Nanobody design against a TPR domain-containing protein from Leptocylindrus danicus

A methionine in a loop just past a helix was the most distinctive residue of this site on the IFT80/172/WDR35 TPR domain-containing protein of Leptocylindrus danicus. All structures here were modelled, and every gain or loss is a computed estimate rather than a measurement.

Target sequence: MLYKKCDPEQAISILLQAKPPLIYRAIKVNIRLHRWEKALELAVKSAKSAKESFICVVLWYRQKFLDAQMKTIAEDDSRNFRTYFEKFPSIDEQHVRLLRENARVQENR

Starting nanobody: QVQLQESGGGLVQAGGSLRLSCAASGNTSNIYIMGWYRQAPGKEREFVASITRDGNTNYADSVKGRFTISRDNAKNTVYLQMNSLKPEDTAVYYCAVLARRGNSIFYVRRYWGQGTQVTVSS

A model of the two together, with the target as the first chain:
Amino acid sequence: MLYKKCDPEQAISILLQAKPPLIYRAIKVNIRLHRWEKALELAVKSAKSAKESFICVVLWYRQKFLDAQMKTIAEDDSRNFRTYFEKFPSIDEQHVRLLRENARVQENR
Amino acid sequence: QVQLQESGGGLVQAGGSLRLSCAASGNTSNIYIMGWYRQAPGKEREFVASITRDGNTNYADSVKGRFTISRDNAKNTVYLQMNSLKPEDTAVYYCAVLARRGNSIFYVRRYWGQGTQVTVSS
């Protein structure tokens, strides 16, 4: 009968303690909860290259979220995101899809 | 620069219908999201509905099931079909579009129309 409720931090801790760590899944937990700064923090800590990193995935999902409500970056005064969006002046959906697919394959092994 | 022209507002009885239109002109090639906001007297402007170039829609909870957004990409025109209107829907309705700035998906500019009055009498 007993199951444990996981708050988001406990769920993330479990994913990061896996061997190997399930970093993409931990980032996705924060994305699903619209916790954009925490998602970005994890992505930055795991980054090897800006072009091929989870930073692009976080930026893309956040932009889709803002777009749905017709909001602009100027209305969201998050300085952390402004630092990174100039590095990715053109990210298309196919590029993000490839990054997501690669991460899922690696973490499902 | 993008210019927006709304039409279709007016006075209608509760339970009735109206169809709003908004045509975009000027530098329209970078428009990728079109939508509607509304502002009732004494209230903040609130989101109503949006539609992407690919036809993906989003609605405020207060209008789901009663309002339908659509667009004609060839004419750069967005429509809002408003059914089962209530007095609470009384507001100035503003067309809005998001246009990309240059090649960046993160830098967007929002343009507003002048607004069209919708009044729903009980």

Numbering is sequential along each chain, not an antibody scheme. Residues cited from 59 to 95 belong to the target; all others, and all mutations, belong to the binder. At the start, the target's Met70 lay against the binder's Ile33, Tyr37, Phe47, Ser50, Ala96 and Leu98, while CDR3 reached a hydrophobic patch around Phe85.

The first candidate combined I33L, S50D and Y107Q. Ile33 in CDR1 had rested on Asp67 and Met70, Ser50 in CDR2 had touched Met70 and hydrogen-bonded to the Ala68 backbone, and Tyr107 in CDR3 had grazed Phe85 and Glu86. Grafting these onto the starting design loosened its predicted grip. No reliable pose emerged, and the cause could not be assigned to one mutation.

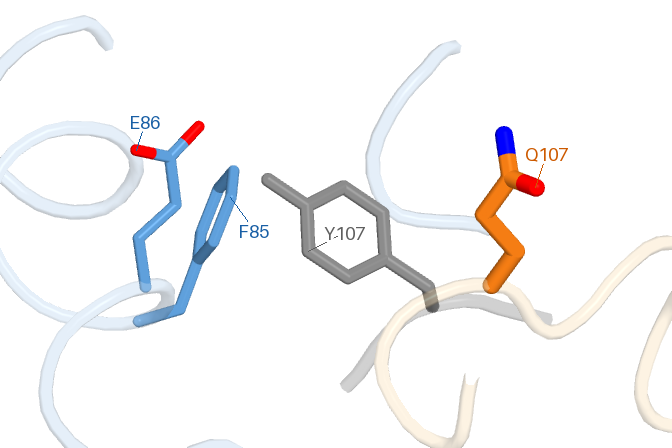
Y107Q near Phe85 and Glu86, overlaid on the earlier pose, with the old side chain gray, the new one orange and target residues blue. The close-ups each come from a single predicted structure, whose polar contacts are dashed; the text goes by what most predictions agree on, which may be fewer bonds.

R110K changed a CDR3 arginine that hydrogen-bonded to the Met70 backbone and formed a salt bridge with Glu75. For this binder, the mutation was predicted to help binding, and it was kept. Lysine preserved both interactions and added packing on Thr72, so the slimmer cation may have fitted this loop better.

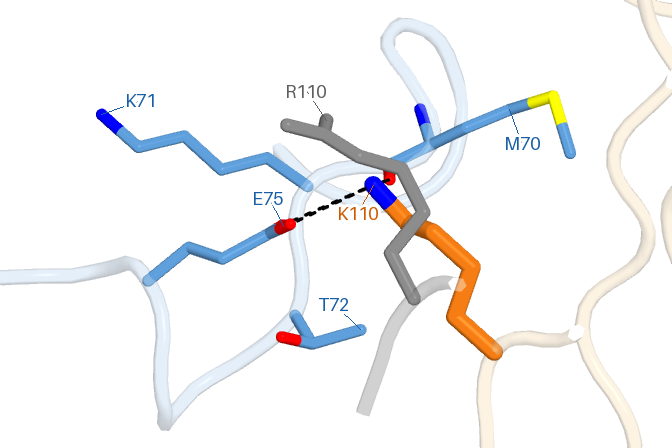
R110K with Met70, Lys71, Thr72 and Glu75.

N58F, F106Y and V108R came together. Asn58 in CDR2 had packed on Ala68 and hydrogen-bonded to its backbone; in CDR3, Phe106 had touched Leu59, Gln63, Phe85 and Ile91, and Val108 had touched Thr72. The computed effect on binding was strongly positive, and all three were carried forward. Phe58 still covered Ala68, Tyr106 lay on Ile73 and Phe85, and Arg108 reached Gln63 and formed a salt bridge with Asp67. That charge pairing plausibly helped, though it was not tested alone.

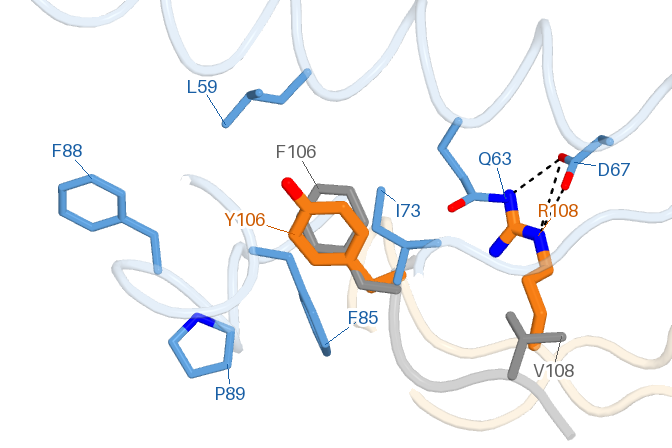
F106Y and V108R with Gln63, Asp67, Ile73 and Phe85.

Y32I, I33A and T52W altered two CDR1 residues, both on Asp67 and Ile33 also on Met70, and a CDR2 threonine with no stable contact. The predicted effect was much weaker binding. Trp52 reached Asp67, but Ile32 lost contact and Ala33 only brushed Met70. Shortening residue 33 may have left the methionine poorly enclosed.

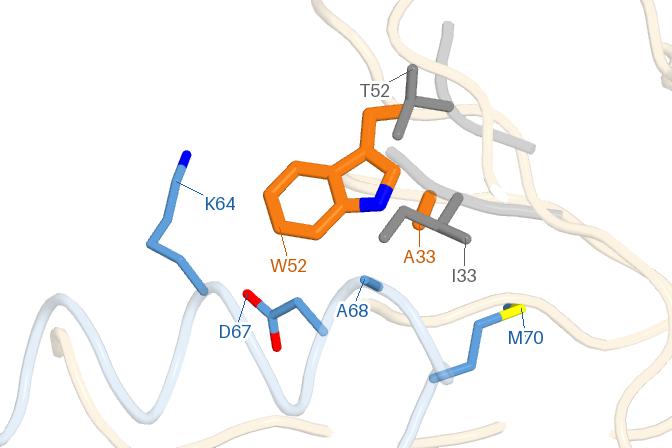
I33A and T52W with Lys64, Asp67, Ala68 and Met70.

Y32I and T52W appeared again with the CDR3 mutations V97L and I105F. Tyr32 had packed on Asp67, while Thr52 and Val97 had no lasting contacts. Ile105 had touched Leu59, Trp60, Ile91 and Glu93, with a backbone hydrogen bond to Ile91. Modelled with the target, this candidate seemed a stronger binder and became the best design so far. Trp52 covered Asp67 and Ala68, and Phe105 lay on Trp60, Gln63 and Ile91, while Ile32 and Leu97 hardly touched the target. The larger rings probably buried more surface. The contrast with the previous candidate cast suspicion on I33A, although V97L and I105F could also explain the difference.

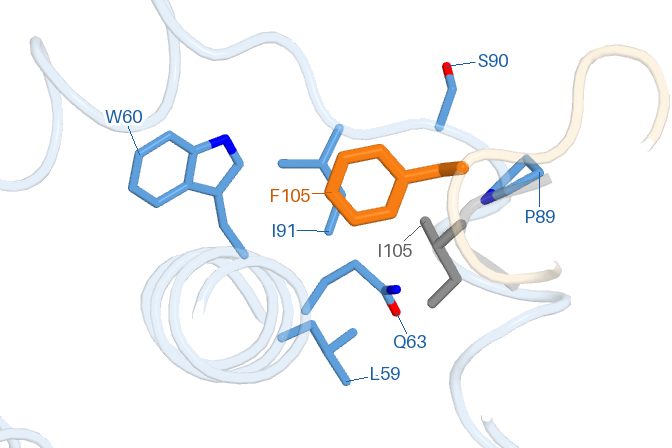
I105F with Trp60, Gln63 and Ile91, the old binder overlaid on the new pose.

Y107R replaced a tyrosine that now packed on Ile73 and Phe85. Grafting it onto the best design so far greatly loosened the predicted grip. Arg107 found no steady partner, and neighbouring Tyr106 lost its hydrogen bonds to Gln63 and Phe88. The ring had probably both covered the hydrophobic patch and helped position the loop.

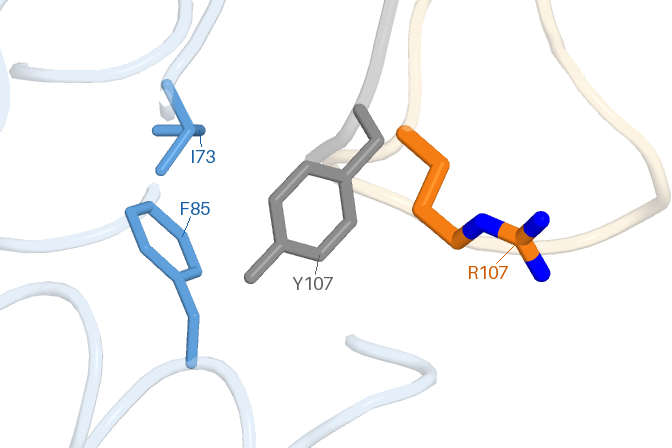
Y107R with Ile73 and Phe85.

G35K, F58L and L97K changed Gly35 in CDR1 and Leu97, both at the fringe of Met70, and Phe58, which lay on Ala68 and Gln69. Together they were predicted to hinder binding severely. The complex could not be modelled with confidence; charges so near the enclosed methionine may have been hard to accommodate.

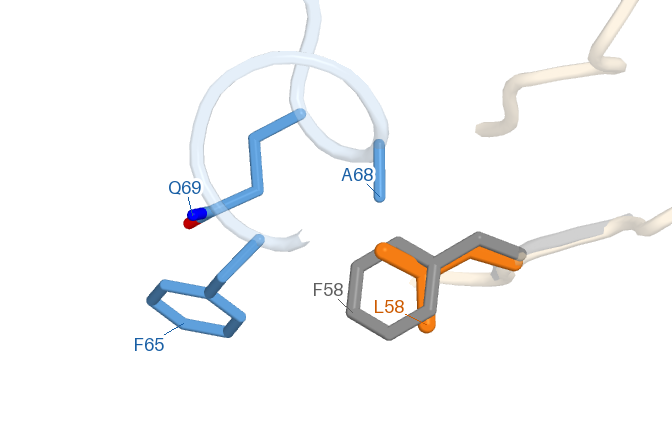
F58L with Phe65, Ala68 and Gln69, overlaid on the earlier pose.

Another candidate carried I32V, F58A, Y106H and K110H. Ile32 had skimmed Asp67, Phe58 had covered Ala68 and Gln69, and Lys110 had held Met70, Thr72 and Glu75. Tyr106 had packed on Phe85, Phe88 and Pro89, hydrogen-bonding through its backbone to Gln63 and through its side chain to the Phe88 backbone. The computed effect was strongly negative. No dependable pose was found, perhaps because alanine offers little surface and mostly neutral histidine is a poor partner for Glu75.

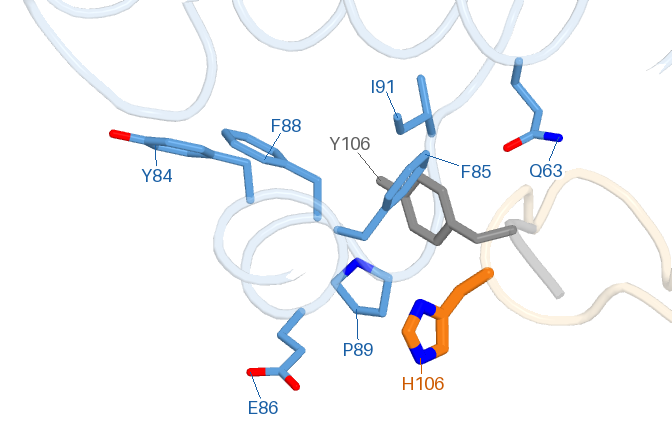
Y106H with Gln63, Phe85, Phe88 and Pro89.

Y106F removed only the hydroxyl of that tyrosine, the group bonded to the Phe88 backbone. The predicted effect was weaker binding. Phe106 packed on Leu59, Ile73, Phe85 and Ile91 but made neither hydrogen bond, and Tyr107 lost Phe85. The hydroxyl apparently fixed the ring in a position that also suited its neighbour.

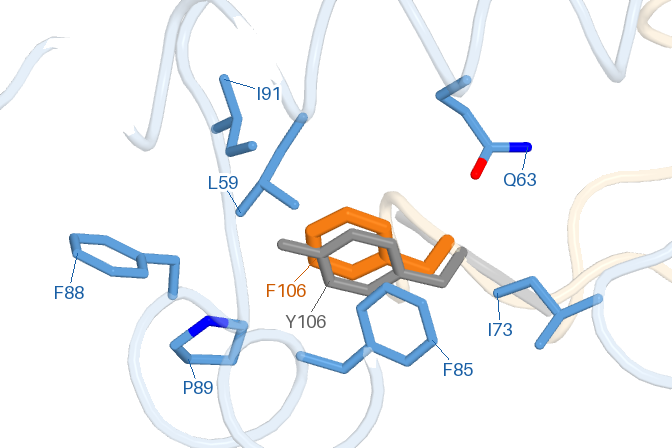
Y106F with Leu59, Ile73, Phe85, Phe88 and Ile91.

L98F, Y106P and Y107F changed the CDR3 leucine on Met70 and both tyrosines on the Phe85 patch. Modelled in complex, this candidate seemed a much weaker binder. Its placement was uncertain. Proline lacks both an aromatic ring and a backbone NH and could have distorted the loop, though the other mutations may have contributed.

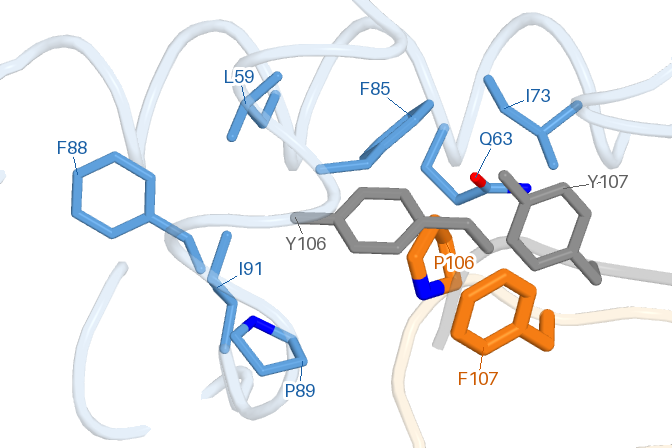
Y106P and Y107F with Gln63, Ile73, Phe85 and Phe88.

S50D, now alone, replaced the serine that touched Met70 and bonded to the Ala68 backbone. Adding it sharply loosened the predicted grip, leaving no trustworthy pose. Aspartate normally cannot donate a hydrogen bond to a backbone carbonyl, and burying its charge beside methionine would probably be costly. It may also have hurt the first candidate.

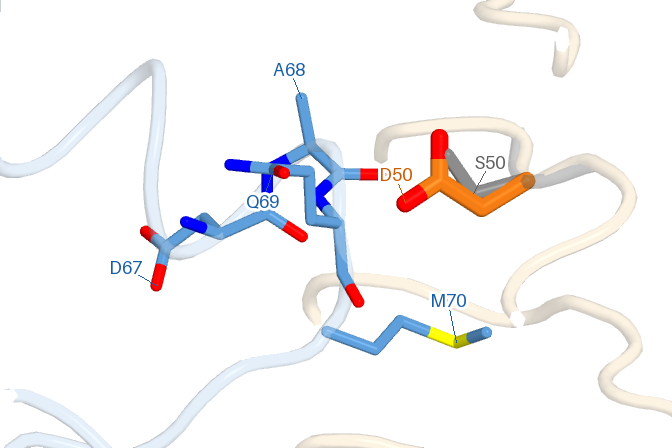
S50D with Asp67, Ala68, Gln69 and Met70, overlaid on the earlier pose.

G35E, Y106R and Y107D replaced the glycine bordering Met70 and the tyrosine pair on Phe85. They were expected to hinder binding greatly. The nanobody took a different pose, with Glu35 hydrogen-bonded to the target's His95 and neither Arg106 nor Asp107 in steady contact. Charged side chains presumably could not stand in for the rings.

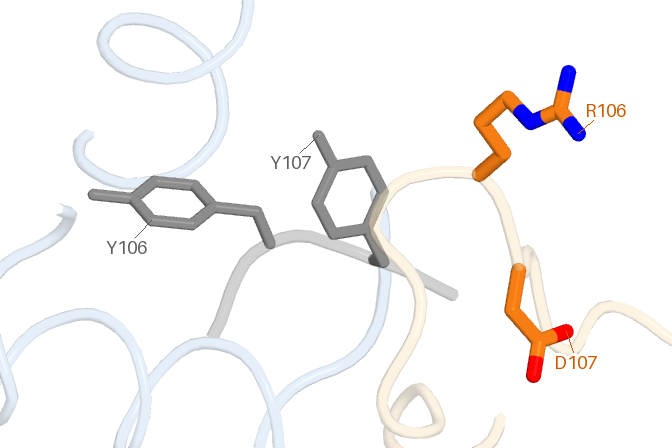
Y106R and Y107D, with the old binder overlaid on the new pose and no target residue near enough to draw.

I33W, Y107S and R108L altered the isoleucine on Asp67, Ala68 and Met70, the tyrosine on Ile73 and Phe85, and the arginine paired with Asp67. The predicted effect was strongly negative. No clear pose formed. Crowding at 33, lost ring packing and the missing positive charge were all possible causes.

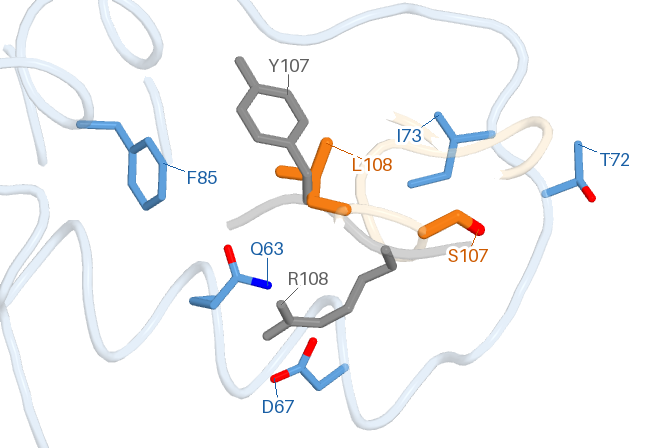
R108L and Y107S with Asp67, Ile73 and Phe85.

I33L, L98I and Y106R swapped two residues on Met70 for their isomers and changed the tyrosine bonded to Phe88. The expected result was far weaker binding. The model gave no convincing pose. Arginine at 106 was the most drastic change, but altered branching around Met70 may also have mattered.

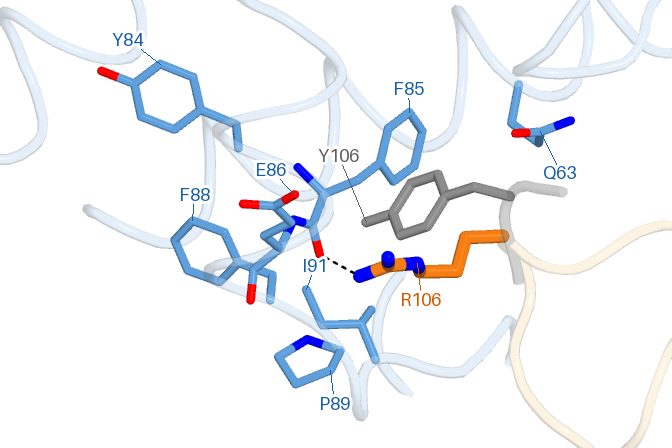
Y106R with Gln63, Phe85, Phe88 and Pro89.

S50A, F58L and R108I changed the serine bonded to Ala68, the ring over Ala68 and Gln69, and the salt-bridge partner of Asp67. This candidate seemed a much weaker binder when modelled. It had no reliable placement, possibly because the nonpolar replacements could not supply the hydrogen bond or salt bridge.

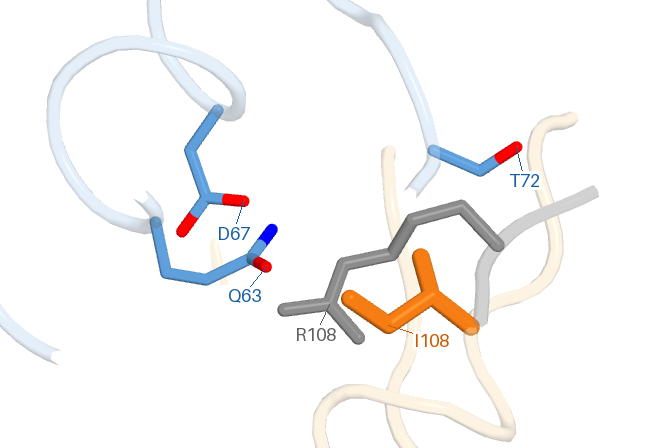
R108I with Gln63, Asp67 and Thr72.

S50F, F105R and Y106H replaced the serine beside Met70, the phenylalanine on Trp60, Gln63 and Ile91, and the tyrosine on Phe85 and Phe88. Introducing them greatly loosened the computed grip. The pose was unresolved. Phenylalanine may have been too large for position 50, and both CDR3 changes reduced hydrophobic surface.

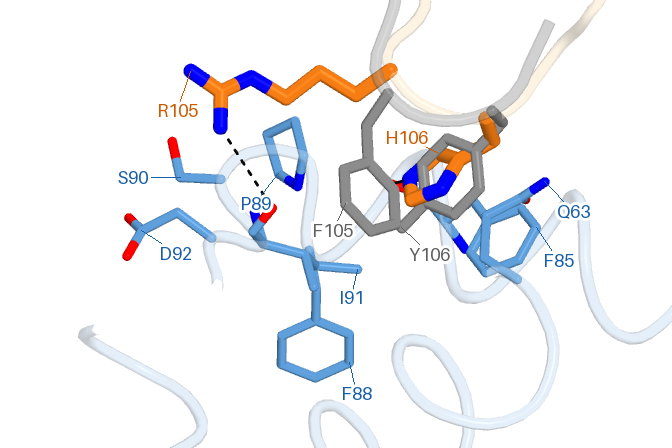
Y106H and F105R with Gln63, Phe85, Phe88 and Ile91.

L98R, F105R and Y107L changed the CDR3 residues resting on Met70, Trp60 and Phe85, respectively. They were predicted to hinder binding badly. In a different pose, Arg98 lay on Ile73 and Phe85, Arg105 paired with Asp76, and Leu107 made backbone hydrogen bonds with Thr72 and Ile73. These contacts apparently did not make up for the original packing.

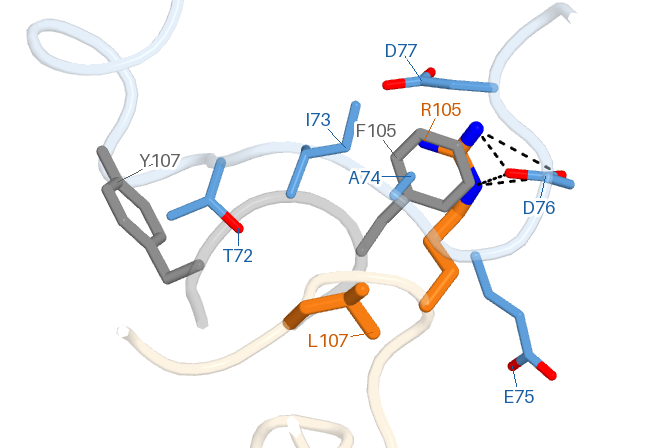
F105R and Y107L with Thr72, Ile73, Glu75 and Asp76, the old binder overlaid on the new pose.

I33Y, W52F, F58L and K110G altered three residues gathered around Ala68 and the lysine paired with Glu75. The computed effect was strongly negative. No confident pose remained. Tyrosine may have crowded Met70, while the smaller residues at 52 and 58 offered less cover and glycine could form no salt bridge.

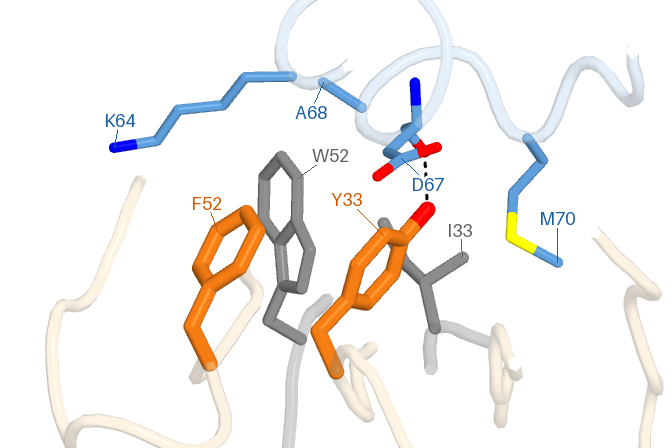
I33Y and W52F with Lys64, Asp67, Ala68 and Met70.

F58L, F105Y, Y106W and R108G changed the rings on Ala68, Trp60 and Phe85 and the arginine on Asp67. The predicted result was much weaker binding. Trp106 kept a hydrogen bond to the Phe88 backbone, and the binder's Arg100 took over the Asp67 salt bridge. However, Leu58 lost Gln69, Tyr105 left Trp60 for Ser90 and Ile91, and Gly108 scarcely touched Thr72. The lost packing may have outweighed what was preserved.

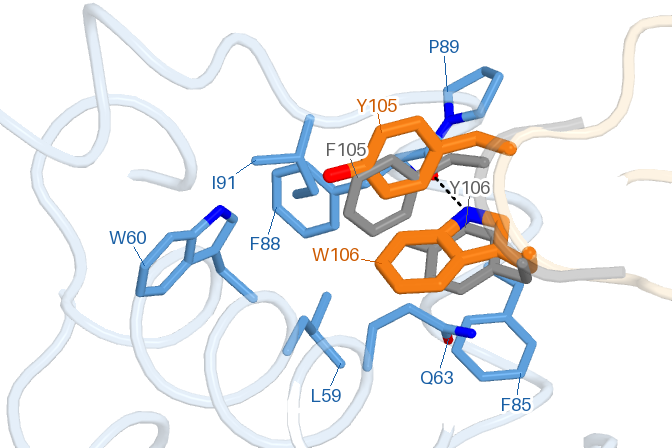
Y106W and F105Y with Trp60, Phe85, Phe88 and Ile91.

The best design overall was the fifth candidate, carrying Y32I, T52W, N58F, V97L, I105F, F106Y, V108R and R110K. It had a confidently modelled interface and was predicted to bind far better than the start.

Final nanobody: QVQLQESGGGLVQAGGSLRLSCAASGNTSNIIIMGWYRQAPGKEREFVASIWRDGNTFYADSVKGRFTISRDNAKNTVYLQMNSLKPEDTAVYYCALLARRGNSFYYRRKYWGQGTQVTVSS

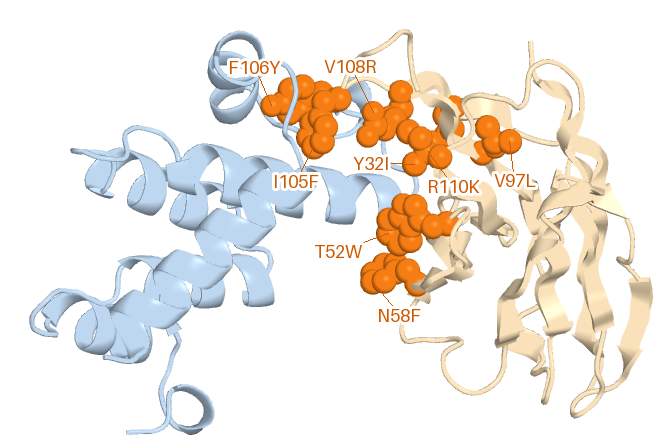
The final complex, with the target pale blue, the binder pale orange and side chains that differ from the start as orange spheres.

The predictions favored enclosing the target's Met70 with the binder's Ile33, Tyr37, Phe47, Ala96 and Leu98, with a small, neutral Ser50 bonded to the Ala68 backbone. They favored aromatics at 52 and 58 over Ala68, Phe105 on Trp60 and Ile91, a hydroxyl-bearing Tyr106 reaching the Phe88 backbone, and Tyr107 on Ile73 and Phe85. Positive charge suited 108 and 110, opposite Asp67 and Glu75. Single mutations gave the firmest support to Ser50, Tyr106, Tyr107 and Lys110; the other preferences rested on combined mutations or modelled contacts. The changes to avoid, on these predictions, were new charges around Met70 or at 105 to 107, resizing residue 33, shrinking the ring at 58 and removing either salt-bridging side chain.